# Fitting a Minibinder to an Anti-Sigma Factor Antagonist

The target is an anti-sigma factor antagonist from Acidobacteriota: MIHMEKSQDGHKITITLQGKVTFENTGEIREKMKEILREEGIKELILNMGEVSFIDSSGLGLLVSIKNTMIRKDGTFSMINLTDTVKKIMKQTGLDKYFGIN

The starting design is an 80-residue helical minibinder: SISPDERSKILFSRLDVALEILKTGTEEERKKAVEAALDILAFARKVGDDEVAAYAQHLIEHVGNLKDEDAKKRLKEILQ

Predicted starting complex, target first:
Amino acid sequence: MIHMEKSQDGHKITITLQGKVTFENTGEIREKMKEILREEGIKELILNMGEVSFIDSSGLGLLVSIKNTMIRKDGTFSMINLTDTVKKIMKQTGLDKYFGIN
Amino acid sequence: SISPDERSKILFSRLDVALEILKTGTEEERKKAVEAALDILAFARKVGDDEVAAYAQHLIEHVGNLKDEDAKKRLKEILQ
């Protein structure tokens, strides 16, 4: 089970994810993200990944797809508080550079 | 027949294999892995699996050495 909490300040939404982002829950995350992003005024999406302990390729695909959605809305997408495990996984796939993670 | 979710899982698993080959394989093996990822990208776009498509495209562009002109041409054709 994955837990998602939303905090919104105008055009900025911060989503906090807790758990593992894997094939078993990417569908649930996708549907919740669609609902959240229906609002046309959302221009900045931040994922707080501080409690995400693992991600697989389906989760990585979800993150790239979310970024593509924000580009289509003329908005921005960023992630904060990535764990060492997730950073390592992203570095192995080149997604650290793609998402601008240092 | 399999569900879209199970199909997506299979496609991600195949992309995991492609990634490993792109990281550790010979030049010939890496070329085949790029071709496999292109096949998956084309299929994912055809069936509307945006997340498989997004990941496949990323691997082709950023992990595969996309200096092969045939692969570049095919990628452009798929994305049109």

The site is mostly helical, taking in target R30, the stretch from S57 to N68, and Q92, T93, L95 and Y98, with F23 and G94 in loops. On binder helix 1, K9 lies against target F23, F12 covers target S57, S58 and G61, and D16 hydrogen-bonds to target S57. On helix 3, binder E51, A54, Y55 and H58 line the site.

All structures and binding effects here, however plausible, are computed rather than measured. Each variant is compared with the baseline, the best design so far, and every substitution is in the binder.

## 1. H58Y

Substituting tyrosine at position 58 in helix 3 brings a predicted gain. The histidine hydrogen-bonds to the backbone of target T93 and rests against L95 and Y98. Tyrosine keeps these contacts, presses against T93 and extends the backbone bonding to G94 and L95. Its longer reach and terminal hydroxyl probably suit this mix of greasy side chains and exposed backbone. Binder L19, A54 and H62 also pick up contacts with target T93, S65 and Y98, respectively. This variant becomes the baseline.

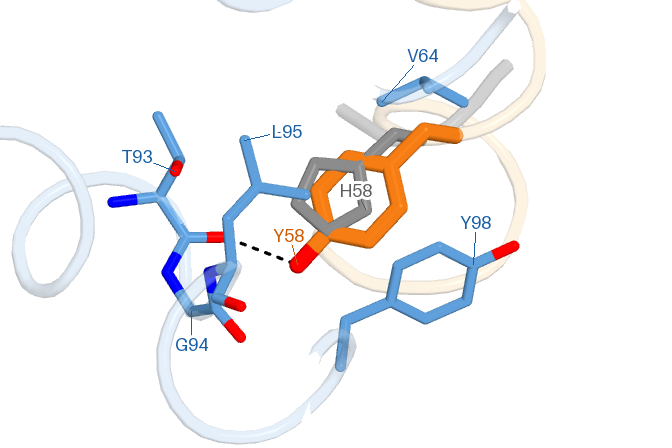
H58Y near target T93, G94, L95 and Y98, with the old side chain gray, the new one orange and target residues blue. Dashes in these pictures mark polar contacts in a single prediction; the discussion ignores those that don't recur across predictions.

## 2. E51R and Y58F

Together, these helix 3 substitutions cause a large predicted loss, and the variant has no reliable placement on the target. Baseline E51 forms a salt bridge with target R30 and lies against G61 and L62. Arginine would set like charges face to face, while F58 lacks the tyrosine hydroxyl. Either could contribute.

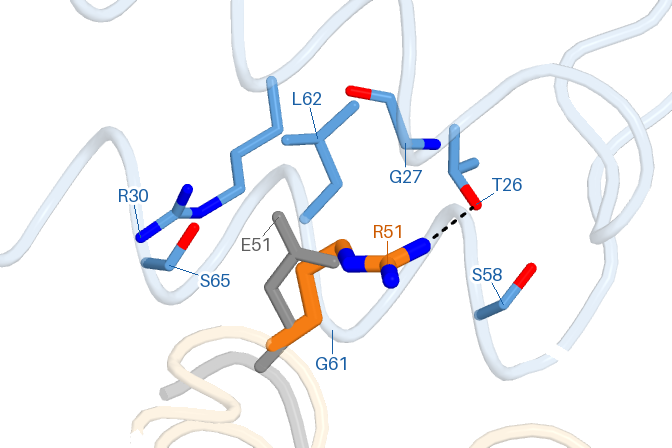
E51R near target R30, G61, L62 and S65.

## 3. E6M and K9L

A large predicted loss follows this pair in helix 1, leaving the binding arrangement uncertain. In the baseline, E6 grazes target F23 and K9 lies against it. Hydrophobic replacements might seem apt beside an aromatic ring, but lysine already offers a long nonpolar stem, and the pair strips charges from the helix surface. The cause is unresolved.

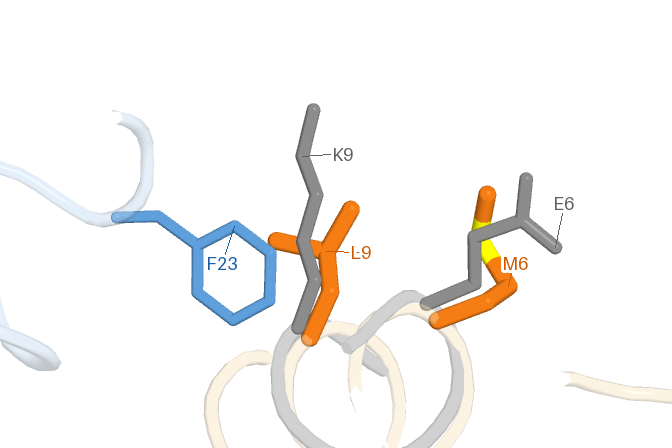
K9L and E6M beside target F23.

## 4. I10R and Y58F

This combination leaves predicted binding about unchanged. Position 10, in helix 1, has no lasting contact with the target as either residue. F58 still nestles against target T93, L95 and Y98 but gives up the backbone hydrogen bonds. Either both substitutions matter little or their effects cancel. The baseline keeps I10 and Y58.

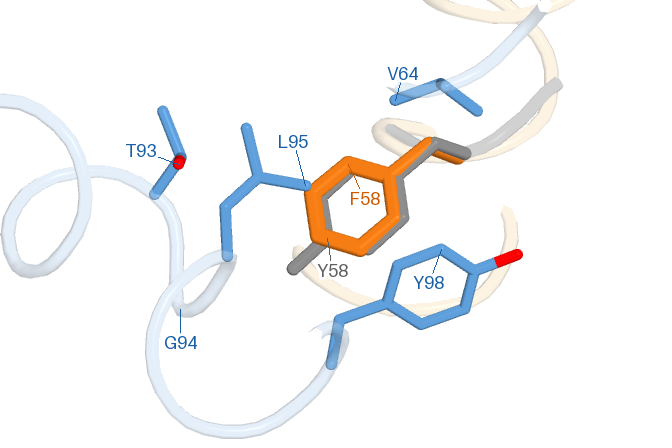
Y58F near target T93, G94, L95 and Y98.

## 5. Y58F

Alone, Y58F gives a predicted loss. Again the ring keeps its neighbors while the hydrogen bonds to target T93, G94 and L95 disappear, suggesting that the hydroxyl adds something packing cannot supply. I10R may have offset this cost in variant 4, though no contact shows how.

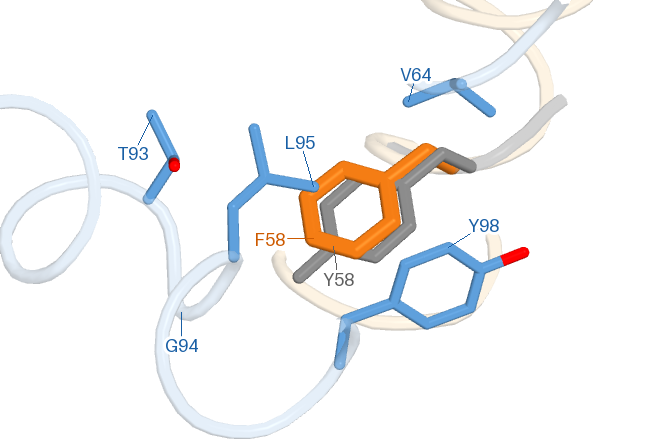
Y58F beside target V64, T93, G94, L95 and Y98.

## 6. E51H

Histidine at position 51 produces a predicted loss. It touches target R30, G61 and L62, and adds T26, but forms no salt bridge. Neighboring binder D50 pairs with R30 instead, and binder F12 loses contact with target G61. A charge supplied from next door appears to be an incomplete replacement for an acid at 51.

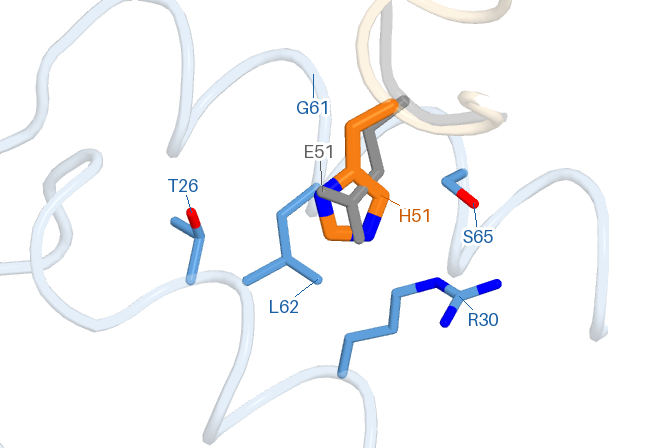
E51H near target T26, R30, G61 and L62.

## 7. E51W

With tryptophan here the predicted loss is large, and no dependable complex emerges. The substitution removes the carboxylate that pairs with target R30 and puts a bulky ring where the binder closely approaches G61 and L62. Crowding probably compounds the missing charge.

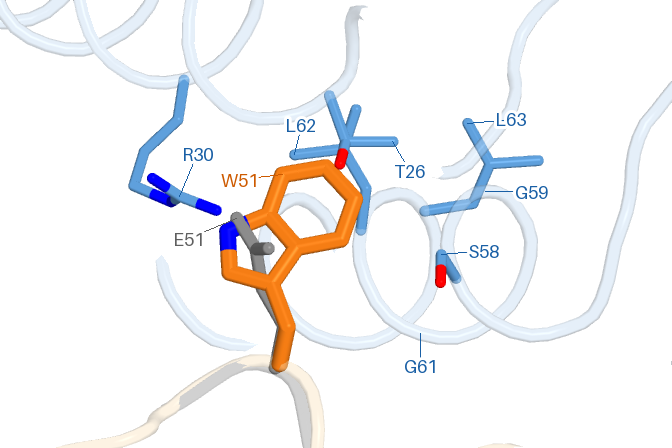
E51W laid onto the earlier design's pose, near target R30, S58, G61 and L62.

## 8. Y58L and H62R

These helix 3 substitutions bring a large predicted loss, with the binder's position unresolved. Baseline Y58 and H62 both lean on target Y98. Leucine cannot reproduce tyrosine's side-chain hydrogen bonds, and arginine replaces a compact ring with a long, charged chain. Their shares of the loss cannot be separated.

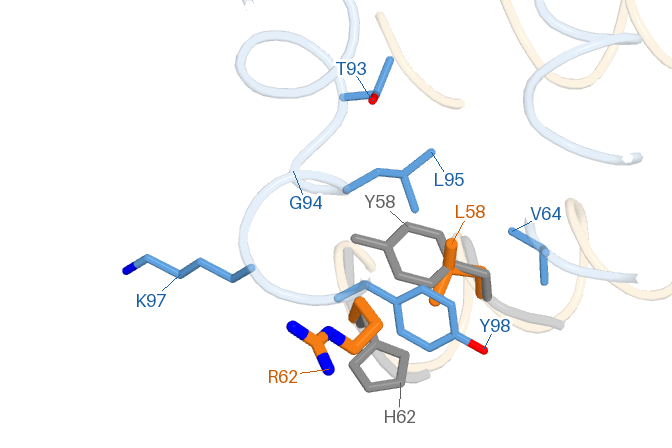
Y58L and H62R near target T93, L95, K97 and Y98.

## 9. E6D and Y55M

The result of this pair is a predicted loss. D6 skims target F23 much as E6 does. In helix 3, Y55 spans target S57, L60 and G61, whereas methionine misses S57. Binder Y58 also loses its packing against target T93, although binder K23 gains a hydrogen bond to the backbone of target Q92. The broad ring may seat the helix better, but E6D could also contribute.

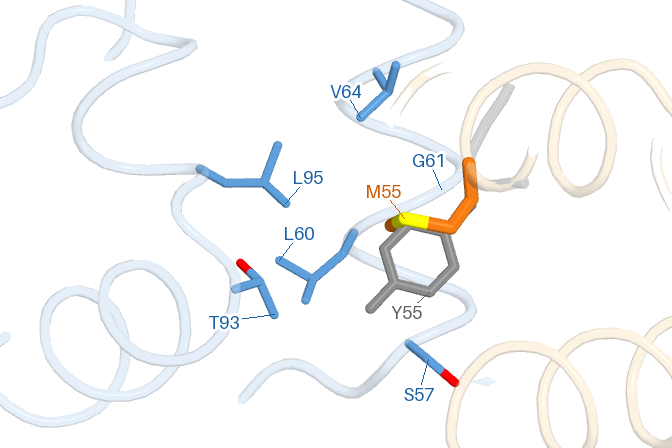
Y55M near target S57, L60 and G61.

## 10. D5E and F12Y

Predicted binding holds steady with these helix 1 substitutions. Y12 covers target S57, S58 and G61 just as phenylalanine does, and its hydroxyl finds no steady partner. E5 gives up the contact D5 makes with target F23. Neither is carried forward.

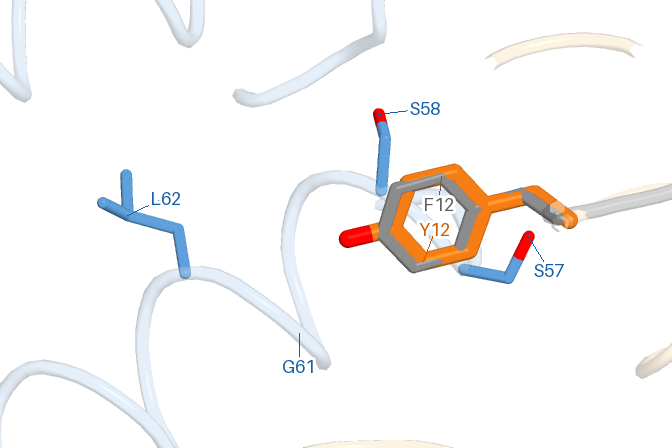
F12Y near target S57, S58 and G61.

## 11. I10Q and E51D

This variant yields a predicted gain. Q10, like isoleucine, makes no steady target contact. D51 retains the salt bridge with target R30 and the packing against G61 and L62, and adds a hydrogen bond to S65. The shorter acid seems well placed to serve both polar partners, although neither substitution is tested alone. Both enter the new baseline.

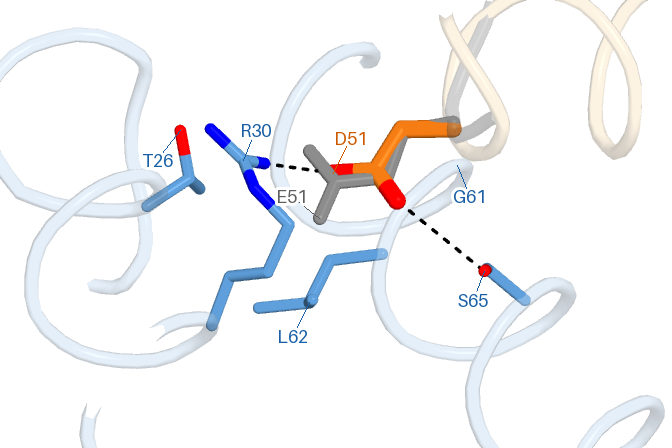
E51D near target R30, G61, L62 and S65.

## 12. D5E and R14L

Pairing these helix 1 substitutions leads to a large predicted loss. D5 brushes target F23 and R30, while E5 brushes only F23. Position 14 has no steady target contact before or after. Such small differences do not explain the result; removing the arginine might disturb the binder's own structure.

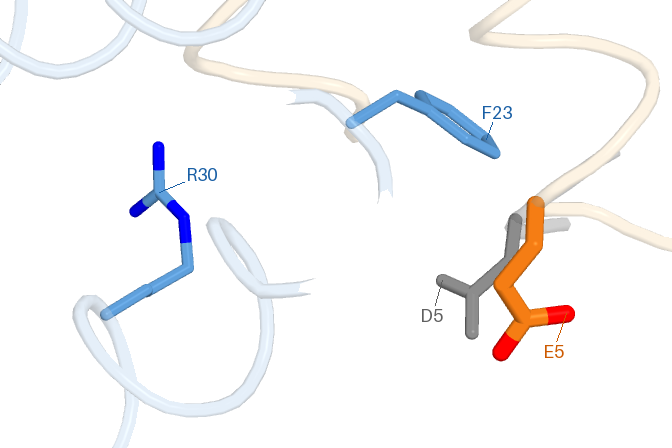
D5E near target F23 and R30.

## 13. K23Y

Tyrosine at this helix 1 position incurs a predicted loss. Binder K23 only grazes target Q92. The ring adds faint contacts with target T93 and G94, while binder Y58 loses its packing against T93. The newcomer may unsettle an established contact without making a firm one of its own.

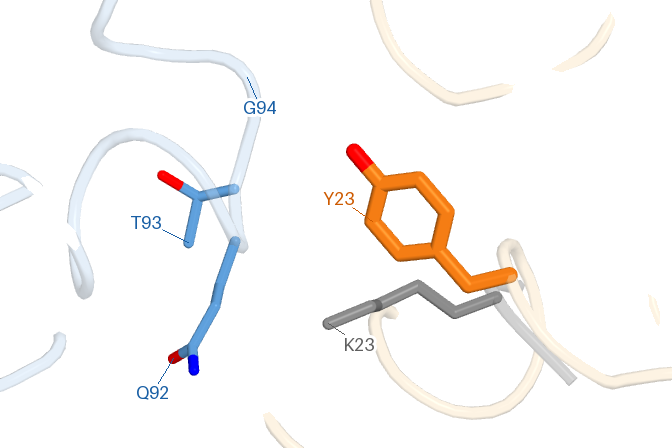
K23Y near target Q92, T93 and G94.

## 14. L41V

L41V is neutral for predicted binding. Neither side chain at this helix 2 position engages the target, and the smaller one appears to be tolerated. The baseline retains leucine.

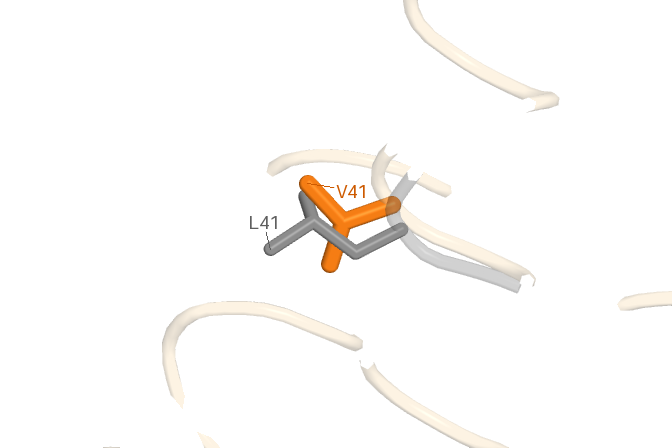
L41V, with no target residue close enough to be drawn.

## 15. F12L and A54S

Combined, these substitutions give a large predicted loss and no trustworthy binding arrangement. Baseline F12 lies over target S57, S58 and G61, and A54 tucks against V64 and S65. Leucine removes a flat ring from a surface of small residues, while serine brings a hydroxyl beside the nonpolar V64. Either change could spoil the fit.

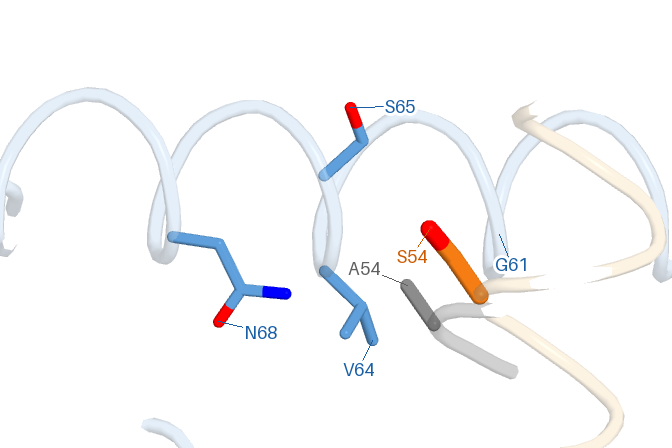
A54S near target G61, V64, S65 and N68.

## 16. D5E

By itself, D5E makes no appreciable predicted difference. It keeps a faint touch on target F23 and drops the one on R30. This points to R14L, alone or in combination, as the source of the loss in variant 12. The baseline stands.

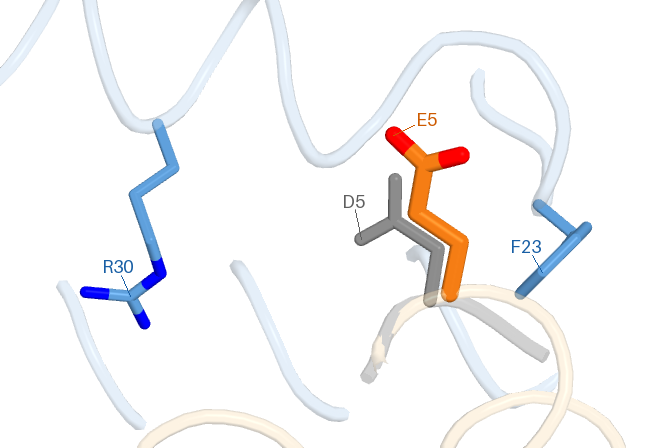
D5E beside target F23 and R30.

## What the target asks of a binder

The best design is variant 11, which carries I10Q, E51D and H58Y. It shows a large predicted gain over the start, with a confidently modelled interface.

Its sequence is: SISPDERSKQLFSRLDVALEILKTGTEEERKKAVEAALDILAFARKVGDDDVAAYAQYLIEHVGNLKDEDAKKRLKEILQ

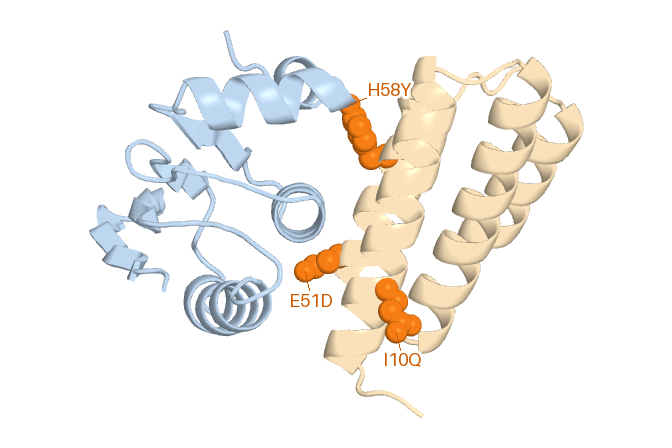
The final complex, with the target pale blue, the binder pale orange and side chains that differ from the start as orange spheres.

The predictions favor two anchors on binder helix 3. Position 58 suits tyrosine, whose ring meets target T93, L95 and Y98 and whose hydroxyl can bond to the nearby backbone. Position 51 suits an acid facing target R30, with aspartate also reaching S65.

Around these anchors, the favored design has aromatic rings at binder positions 12 and 55 over the target's S57–G61 surface, and a small alanine at 54 against V64. Binder K9, D16, L19 and H62 complete the interface at target F23, S57, T93 and Y98, respectively. Support for these residues rests on modelled contacts and, for some, paired substitutions.

The predictions argue against removing the acid at binder position 51, especially for a bulky residue, dropping the hydroxyl at 58, or placing tyrosine at 23. They also counsel care with binder R14, which may matter despite having no steady contact with the target.